# Antibody variants against an Aliivibrio chalcone isomerase domain-containing protein

Target, a chalcone isomerase domain-containing protein from Aliivibrio: MAKRINTLILAGLLITSSVQSAPLSGLESSGKSELTWYLISVYQAQLFTSSGQFTYGEYPQALEIEYYRNISKENLIKATKDQWQKQAINHPDLNSWLEQLENVFPDVKPEDKLVFTIDENGTNAFFLNNKPIGSIANSDFSQLFLDIWVSEKTTYPDLRLELIGAE

Starting antibody Fv, with heavy and light chains each numbered sequentially: VH: QVQLVQSGAEVKKPGASVKVSCKASGYTFTFFVINWMRQAPGQGLEWMGWITNLFNLTTYADKFQGRVTFTLDTSISTAYMELSRLRSDDTAVYYCARYLNDDQKMGALAIWGQGTLVTVSS VL: DVVMTQSPLSLPVTLGQPASISCRSSQSLLNSDGNNLLHWYLQKPGQSPQLLIYELSNRFSGVPDRFSGSGSGTDFTLKISRVEAEDVGVYYCMQNHGETATFGQGTKLEIK

All structures and binding outcomes here come from a structure prediction model, and none has been measured experimentally.

## 1. Heavy Phe55→Val/Asn56→Arg

What happens when neighboring CDR-H2 residues become valine and arginine?

Result: Predicted affinity decreases sharply, so the starting design remains the current lead. Heavy Phe55 rests against target Val42, Ile71, Leu76 and Ala79 and has a backbone hydrogen bond with target Asn75, to which heavy Asn56 also bonds. The variant cannot be placed reliably on the target. Losing the ring from this hydrophobic patch is a plausible cause, but the two replacements are not separated here.

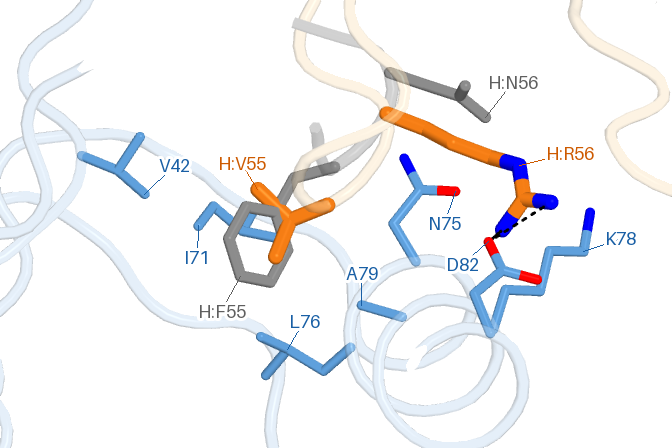
Heavy Phe55→Val/Asn56→Arg near target Val42, Ile71, Asn75 and Ala79, with old side chains gray, new ones orange and target residues blue. These views use one predicted model apiece and draw its polar contacts as dashes; only those that persist from model to model count as bonds in the text.

## 2. Heavy Tyr99→Met

How does a flexible methionine compare with tyrosine in CDR-H3?

Result: The predicted effect is about neutral, and the tyrosine stays. Heavy Tyr99 lies against target Tyr38, whereas methionine makes no lasting contact. This aromatic pairing seems to contribute little.

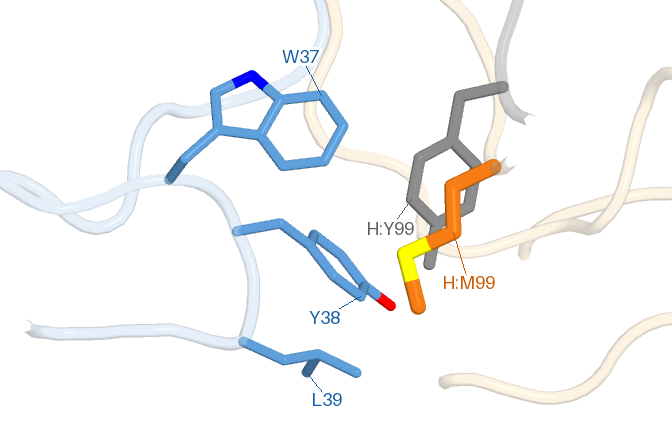
Heavy Tyr99→Met beside target Trp37, Tyr38 and Leu39.

## 3. Heavy Phe32→Val

What follows from a smaller hydrophobic residue at this CDR-H1 position?

Result: The replacement is expected to help, and the variant becomes the current lead. Both phenylalanine and valine only graze target Trp37, while heavy Gln104 gains contact with target Tyr38. Less bulk may let nearby loops settle differently, but the contacts at heavy position 32 do not explain the gain.

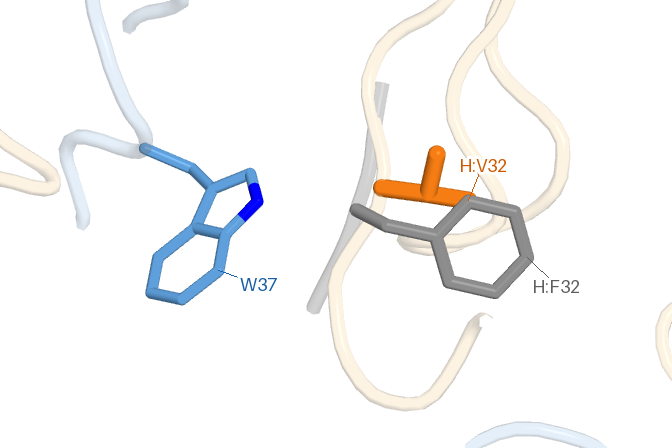
Heavy Phe32→Val beside target Trp37.

## 4. Heavy Phe31→Asp

Next door in CDR-H1, what does trading a ring for a short acid do?

Result: Predicted affinity increases, and heavy Asp31 is carried forward. Phenylalanine lies against target Trp37 and Lys86. Aspartate keeps the Trp37 contact, forms a salt bridge with Lys86 and adds a backbone hydrogen bond with target Tyr38. Heavy Thr52 also shifts its packing from target Ile40 to Trp37. A small polar residue probably suits this spot beside a charged lysine better than a nonpolar ring does.

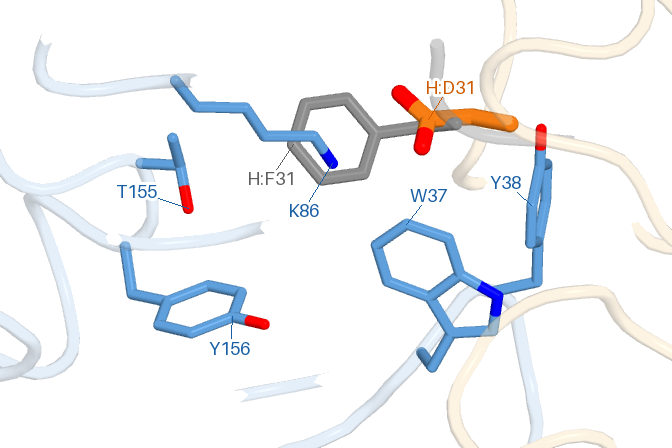
Heavy Phe31→Asp among target Trp37, Tyr38, Lys86 and Tyr156.

## 5. Heavy Leu54→Met/light Glu99→Trp

How does methionine in CDR-H2 fare together with tryptophan in CDR-L3?

Result: The predicted effect is strongly negative, and neither replacement is kept. Heavy Met54 retains leucine's contact with target Trp37 and also reaches Tyr156. Light Trp99 touches target Leu39 but gives up glutamate's salt bridge with Arg69. Leaving that arginine without its polar partner may outweigh the new packing, although either replacement could be responsible.

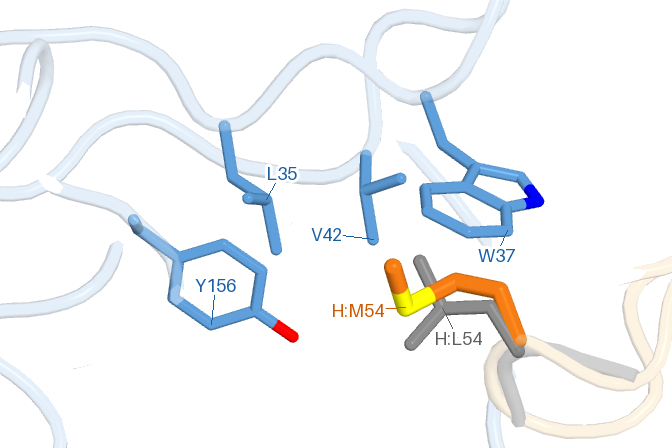
Heavy Leu54→Met near target Leu35, Trp37, Val42 and Tyr156.

## 6. Heavy Leu57→Ile

Does it matter where this CDR-H2 side chain branches?

Result: Isoleucine is expected to hurt, so the current lead keeps leucine. Heavy Leu57 touches target Val42, Arg69 and Ile71. Isoleucine holds on to Val42 and Arg69 but meets target Ile40 in place of Ile71. Since the two residues are alike in size and hydrophobicity, branching closer to the backbone probably gives a poorer fit.

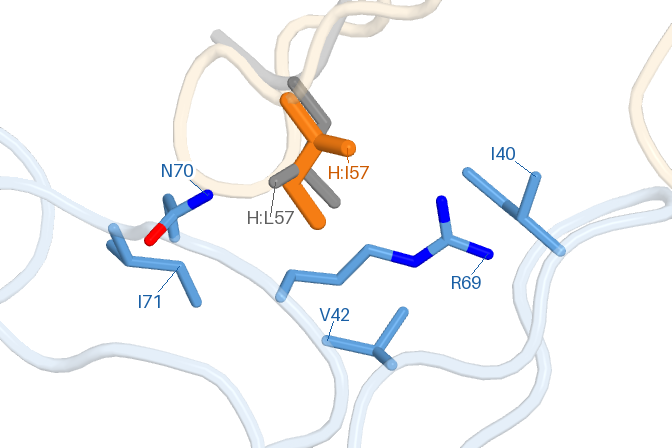
Heavy Leu57→Ile among target Ile40, Val42, Arg69 and Ile71.

## 7. Heavy Phe55→Ser

What is the effect of a small polar residue at this CDR-H2 position?

Result: There is a large decrease in predicted affinity, and the current lead stands. Heavy Phe55 spans target Val42, Tyr43, Ile71, Asn75, Leu76 and Ala79. With serine, the model finds no dependable arrangement of the complex. Because this replacement is made alone, it suggests that the ring anchors the antibody on a mostly nonpolar surface that serine cannot cover.

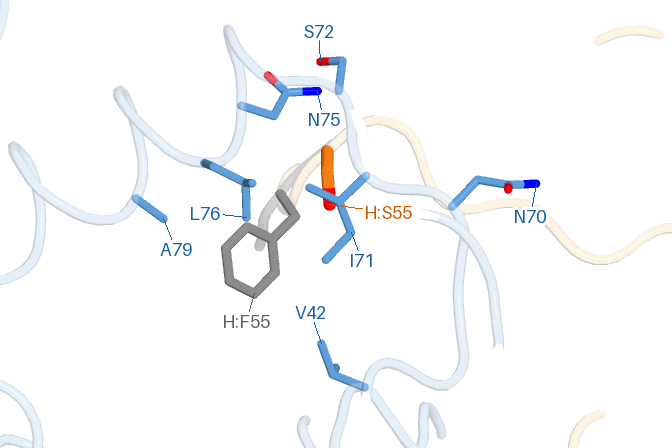
Heavy Phe55→Ser near target Val42, Ile71, Asn75, Leu76 and Ala79.

## 8. Heavy Thr52→Leu

What happens when a CDR-H2 threonine gives way to a larger, nonpolar residue?

Result: Predicted affinity hardly moves, and threonine is retained. Heavy Thr52 both touches and hydrogen-bonds to target Trp37. Leucine loses the bond but lies against target Ile40 as well as Trp37, so the added packing may offset the loss.

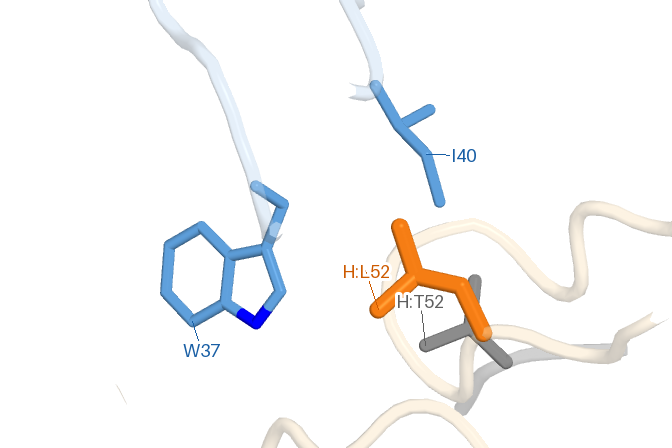
Heavy Thr52→Leu beside target Trp37 and Ile40.

## 9. Heavy Gly107→Tyr

How does CDR-H3 respond to an aromatic ring in place of glycine?

Result: The predicted effect is positive, making this variant the current lead. Heavy Gly107 only brushes target Leu39, whereas tyrosine settles against both Tyr38 and Leu39. The ring likely fills unused space beside this target loop and buries more nonpolar surface.

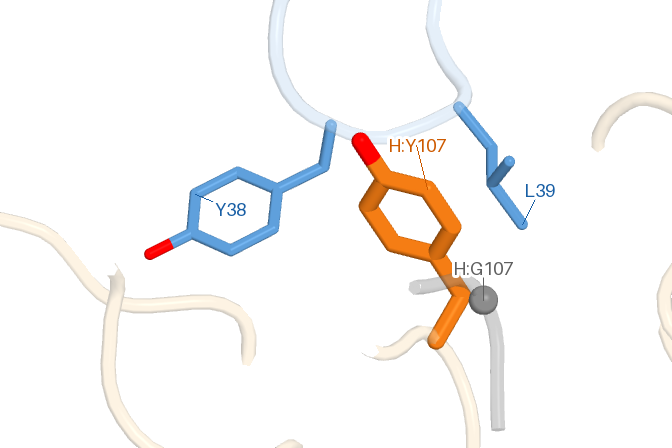
Heavy Gly107→Tyr beside target Tyr38 and Leu39.

## 10. Heavy Asp31→Asn

What if this CDR-H1 residue keeps its size but loses its charge?

Result: The replacement is expected neither to help nor to hurt appreciably, and aspartate stays. Asparagine preserves the contact with target Trp37 and the backbone hydrogen bond with Tyr38, but lacks the salt bridge with Lys86. The earlier gain at heavy position 31 may therefore owe more to small size and polarity than to charge.

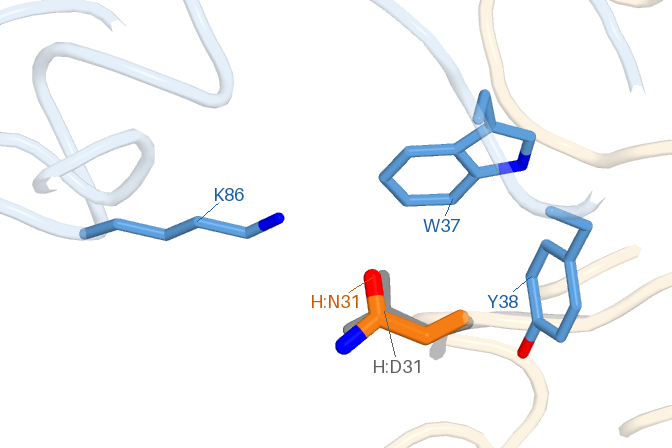
Heavy Asp31→Asn near target Trp37, Tyr38 and Lys86.

## 11. Light Glu99→Gln

How does an acid-to-amide replacement fare in CDR-L3?

Result: Predicted affinity is essentially unchanged, and the current lead keeps glutamate. The salt bridge from light Glu99 to target Arg69 becomes a hydrogen bond. A neutral polar partner appears sufficient for this arginine, a role that tryptophan does not fill in variant 5.

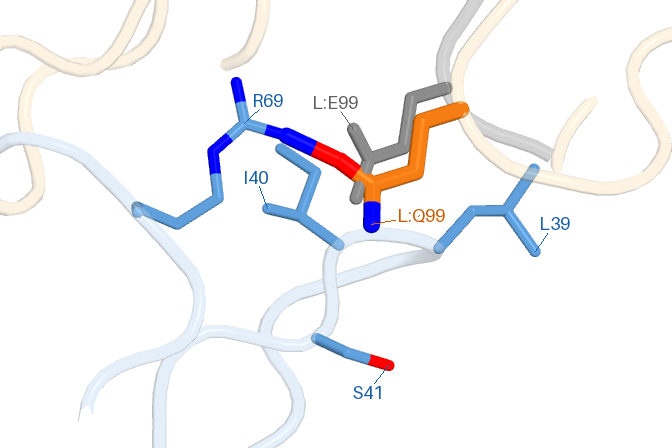
Light Glu99→Gln near target Leu39, Ile40, Ser41 and Arg69.

## 12. Heavy Phe55→Tyr/Leu100→Pro

What comes of adding a hydroxyl to the CDR-H2 ring while placing proline in CDR-H3?

Result: Together they increase predicted affinity, and both enter the current lead. Heavy Tyr55 covers much the same patch as phenylalanine, apart from target Tyr43, and keeps the backbone hydrogen bond with Asn75. Neither leucine nor proline at heavy position 100 touches the target consistently, but heavy Lys105 gains a salt bridge with target Asp158. Proline may reshape or stiffen CDR-H3, though neither replacement can be credited alone.

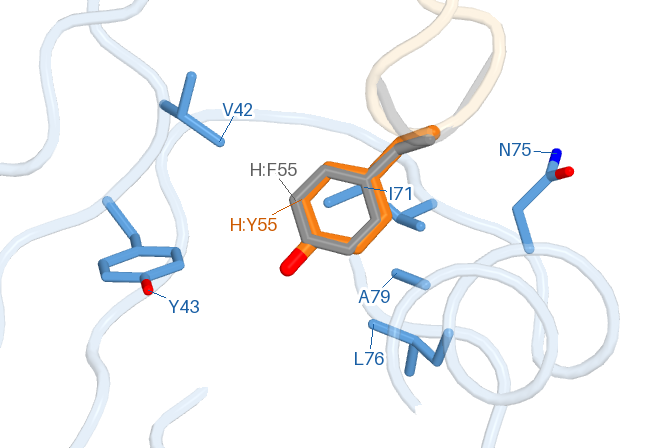
Heavy Phe55→Tyr among target Val42, Tyr43, Ile71, Asn75, Leu76 and Ala79.

## 13. Heavy Asp31→Trp

How does tryptophan compare with aspartate in CDR-H1?

Result: Its predicted effect is negative, so it is not carried forward. Tryptophan retains the contact with target Trp37 and the backbone hydrogen bond with Tyr38, but merely lies against Lys86 where aspartate forms a salt bridge. Elsewhere, heavy Tyr55 picks up target Tyr43, and heavy Lys105 loses its bridge with target Asp158. As with phenylalanine, a bulky ring seems less suitable here than a compact polar group.

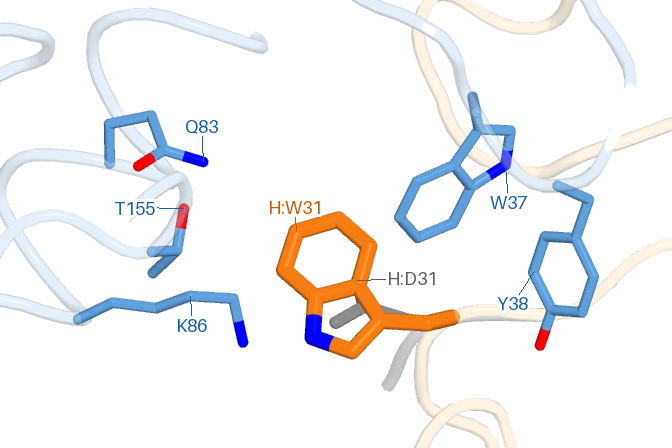
Heavy Asp31→Trp near target Trp37, Tyr38, Gln83 and Lys86.

## 14. Heavy Tyr55→Gln

What does a flexible amide do in place of this CDR-H2 tyrosine?

Result: Glutamine is expected to hurt greatly, and tyrosine stays. It still reaches target Val42 and Ile71 but loses Asn75, Leu76 and Ala79. Heavy Asp31 also loses its backbone hydrogen bond with target Tyr38, and heavy Thr52 parts from target Trp37. New contacts appear, including heavy Val33 with target Ile40 and heavy Leu57 with target Ile71, but apparently cannot compensate. These widespread shifts suggest that the ring helps position the whole interface.

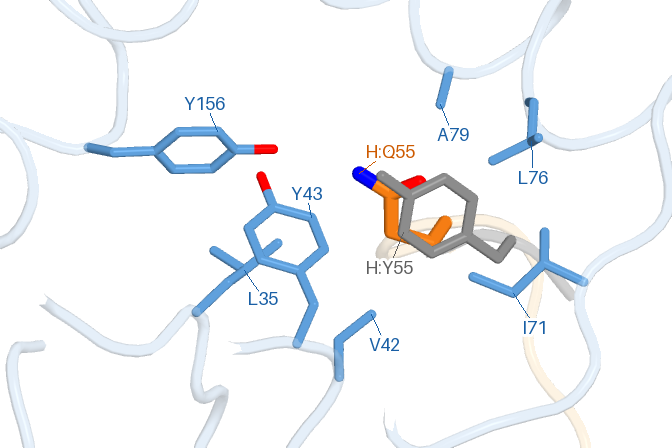
Heavy Tyr55→Gln near target Val42, Tyr43, Ile71, Leu76 and Ala79.

## The highest-ranked design

Variant 12 ranks best, with a predicted affinity far above that of the starting design. It carries heavy Phe31→Asp/Phe32→Val/Phe55→Tyr/Leu100→Pro/Gly107→Tyr and an unchanged light chain, and its interface is modelled with confidence.

Final sequence: VH: QVQLVQSGAEVKKPGASVKVSCKASGYTFTDVVINWMRQAPGQGLEWMGWITNLYNLTTYADKFQGRVTFTLDTSISTAYMELSRLRSDDTAVYYCARYPNDDQKMYALAIWGQGTLVTVSS VL: DVVMTQSPLSLPVTLGQPASISCRSSQSLLNSDGNNLLHWYLQKPGQSPQLLIYELSNRFSGVPDRFSGSGSGTDFTLKISRVEAEDVGVYYCMQNHGETATFGQGTKLEIK

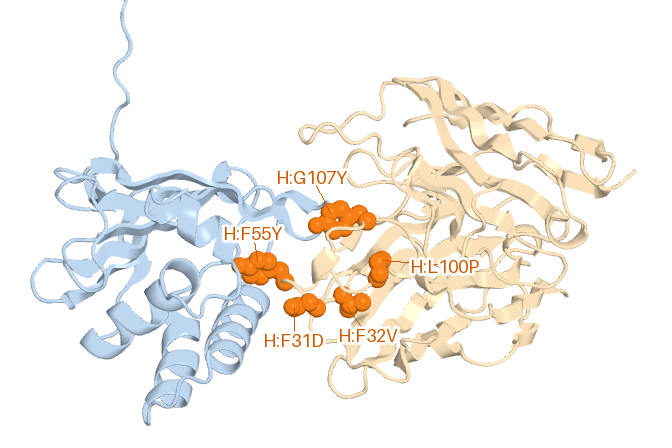
The whole final complex, with the target pale blue, the antibody pale orange and side chains that differ from the start as orange spheres.

## What this target wants from a binder

Above all, the predictions favor phenylalanine or tyrosine at heavy position 55, covering target Val42, Ile71 and the helix bearing Asn75, Leu76 and Ala79. Nearby, at heavy position 57, they prefer leucine to isoleucine.

Around target Trp37, Tyr38 and Leu39, they favor a small polar residue at heavy position 31, valine over phenylalanine at heavy 32, and tyrosine over glycine at heavy 107. Target Arg69 is served about equally by glutamate or glutamine at light position 99. Heavy position 52 tolerates leucine and heavy 99 tolerates methionine, while heavy Pro100 is supported only in combination with Tyr55.

The predictions argue against giving up the ring at heavy position 55, placing bulky aromatics at heavy 31, and combining heavy Met54 with light Trp99.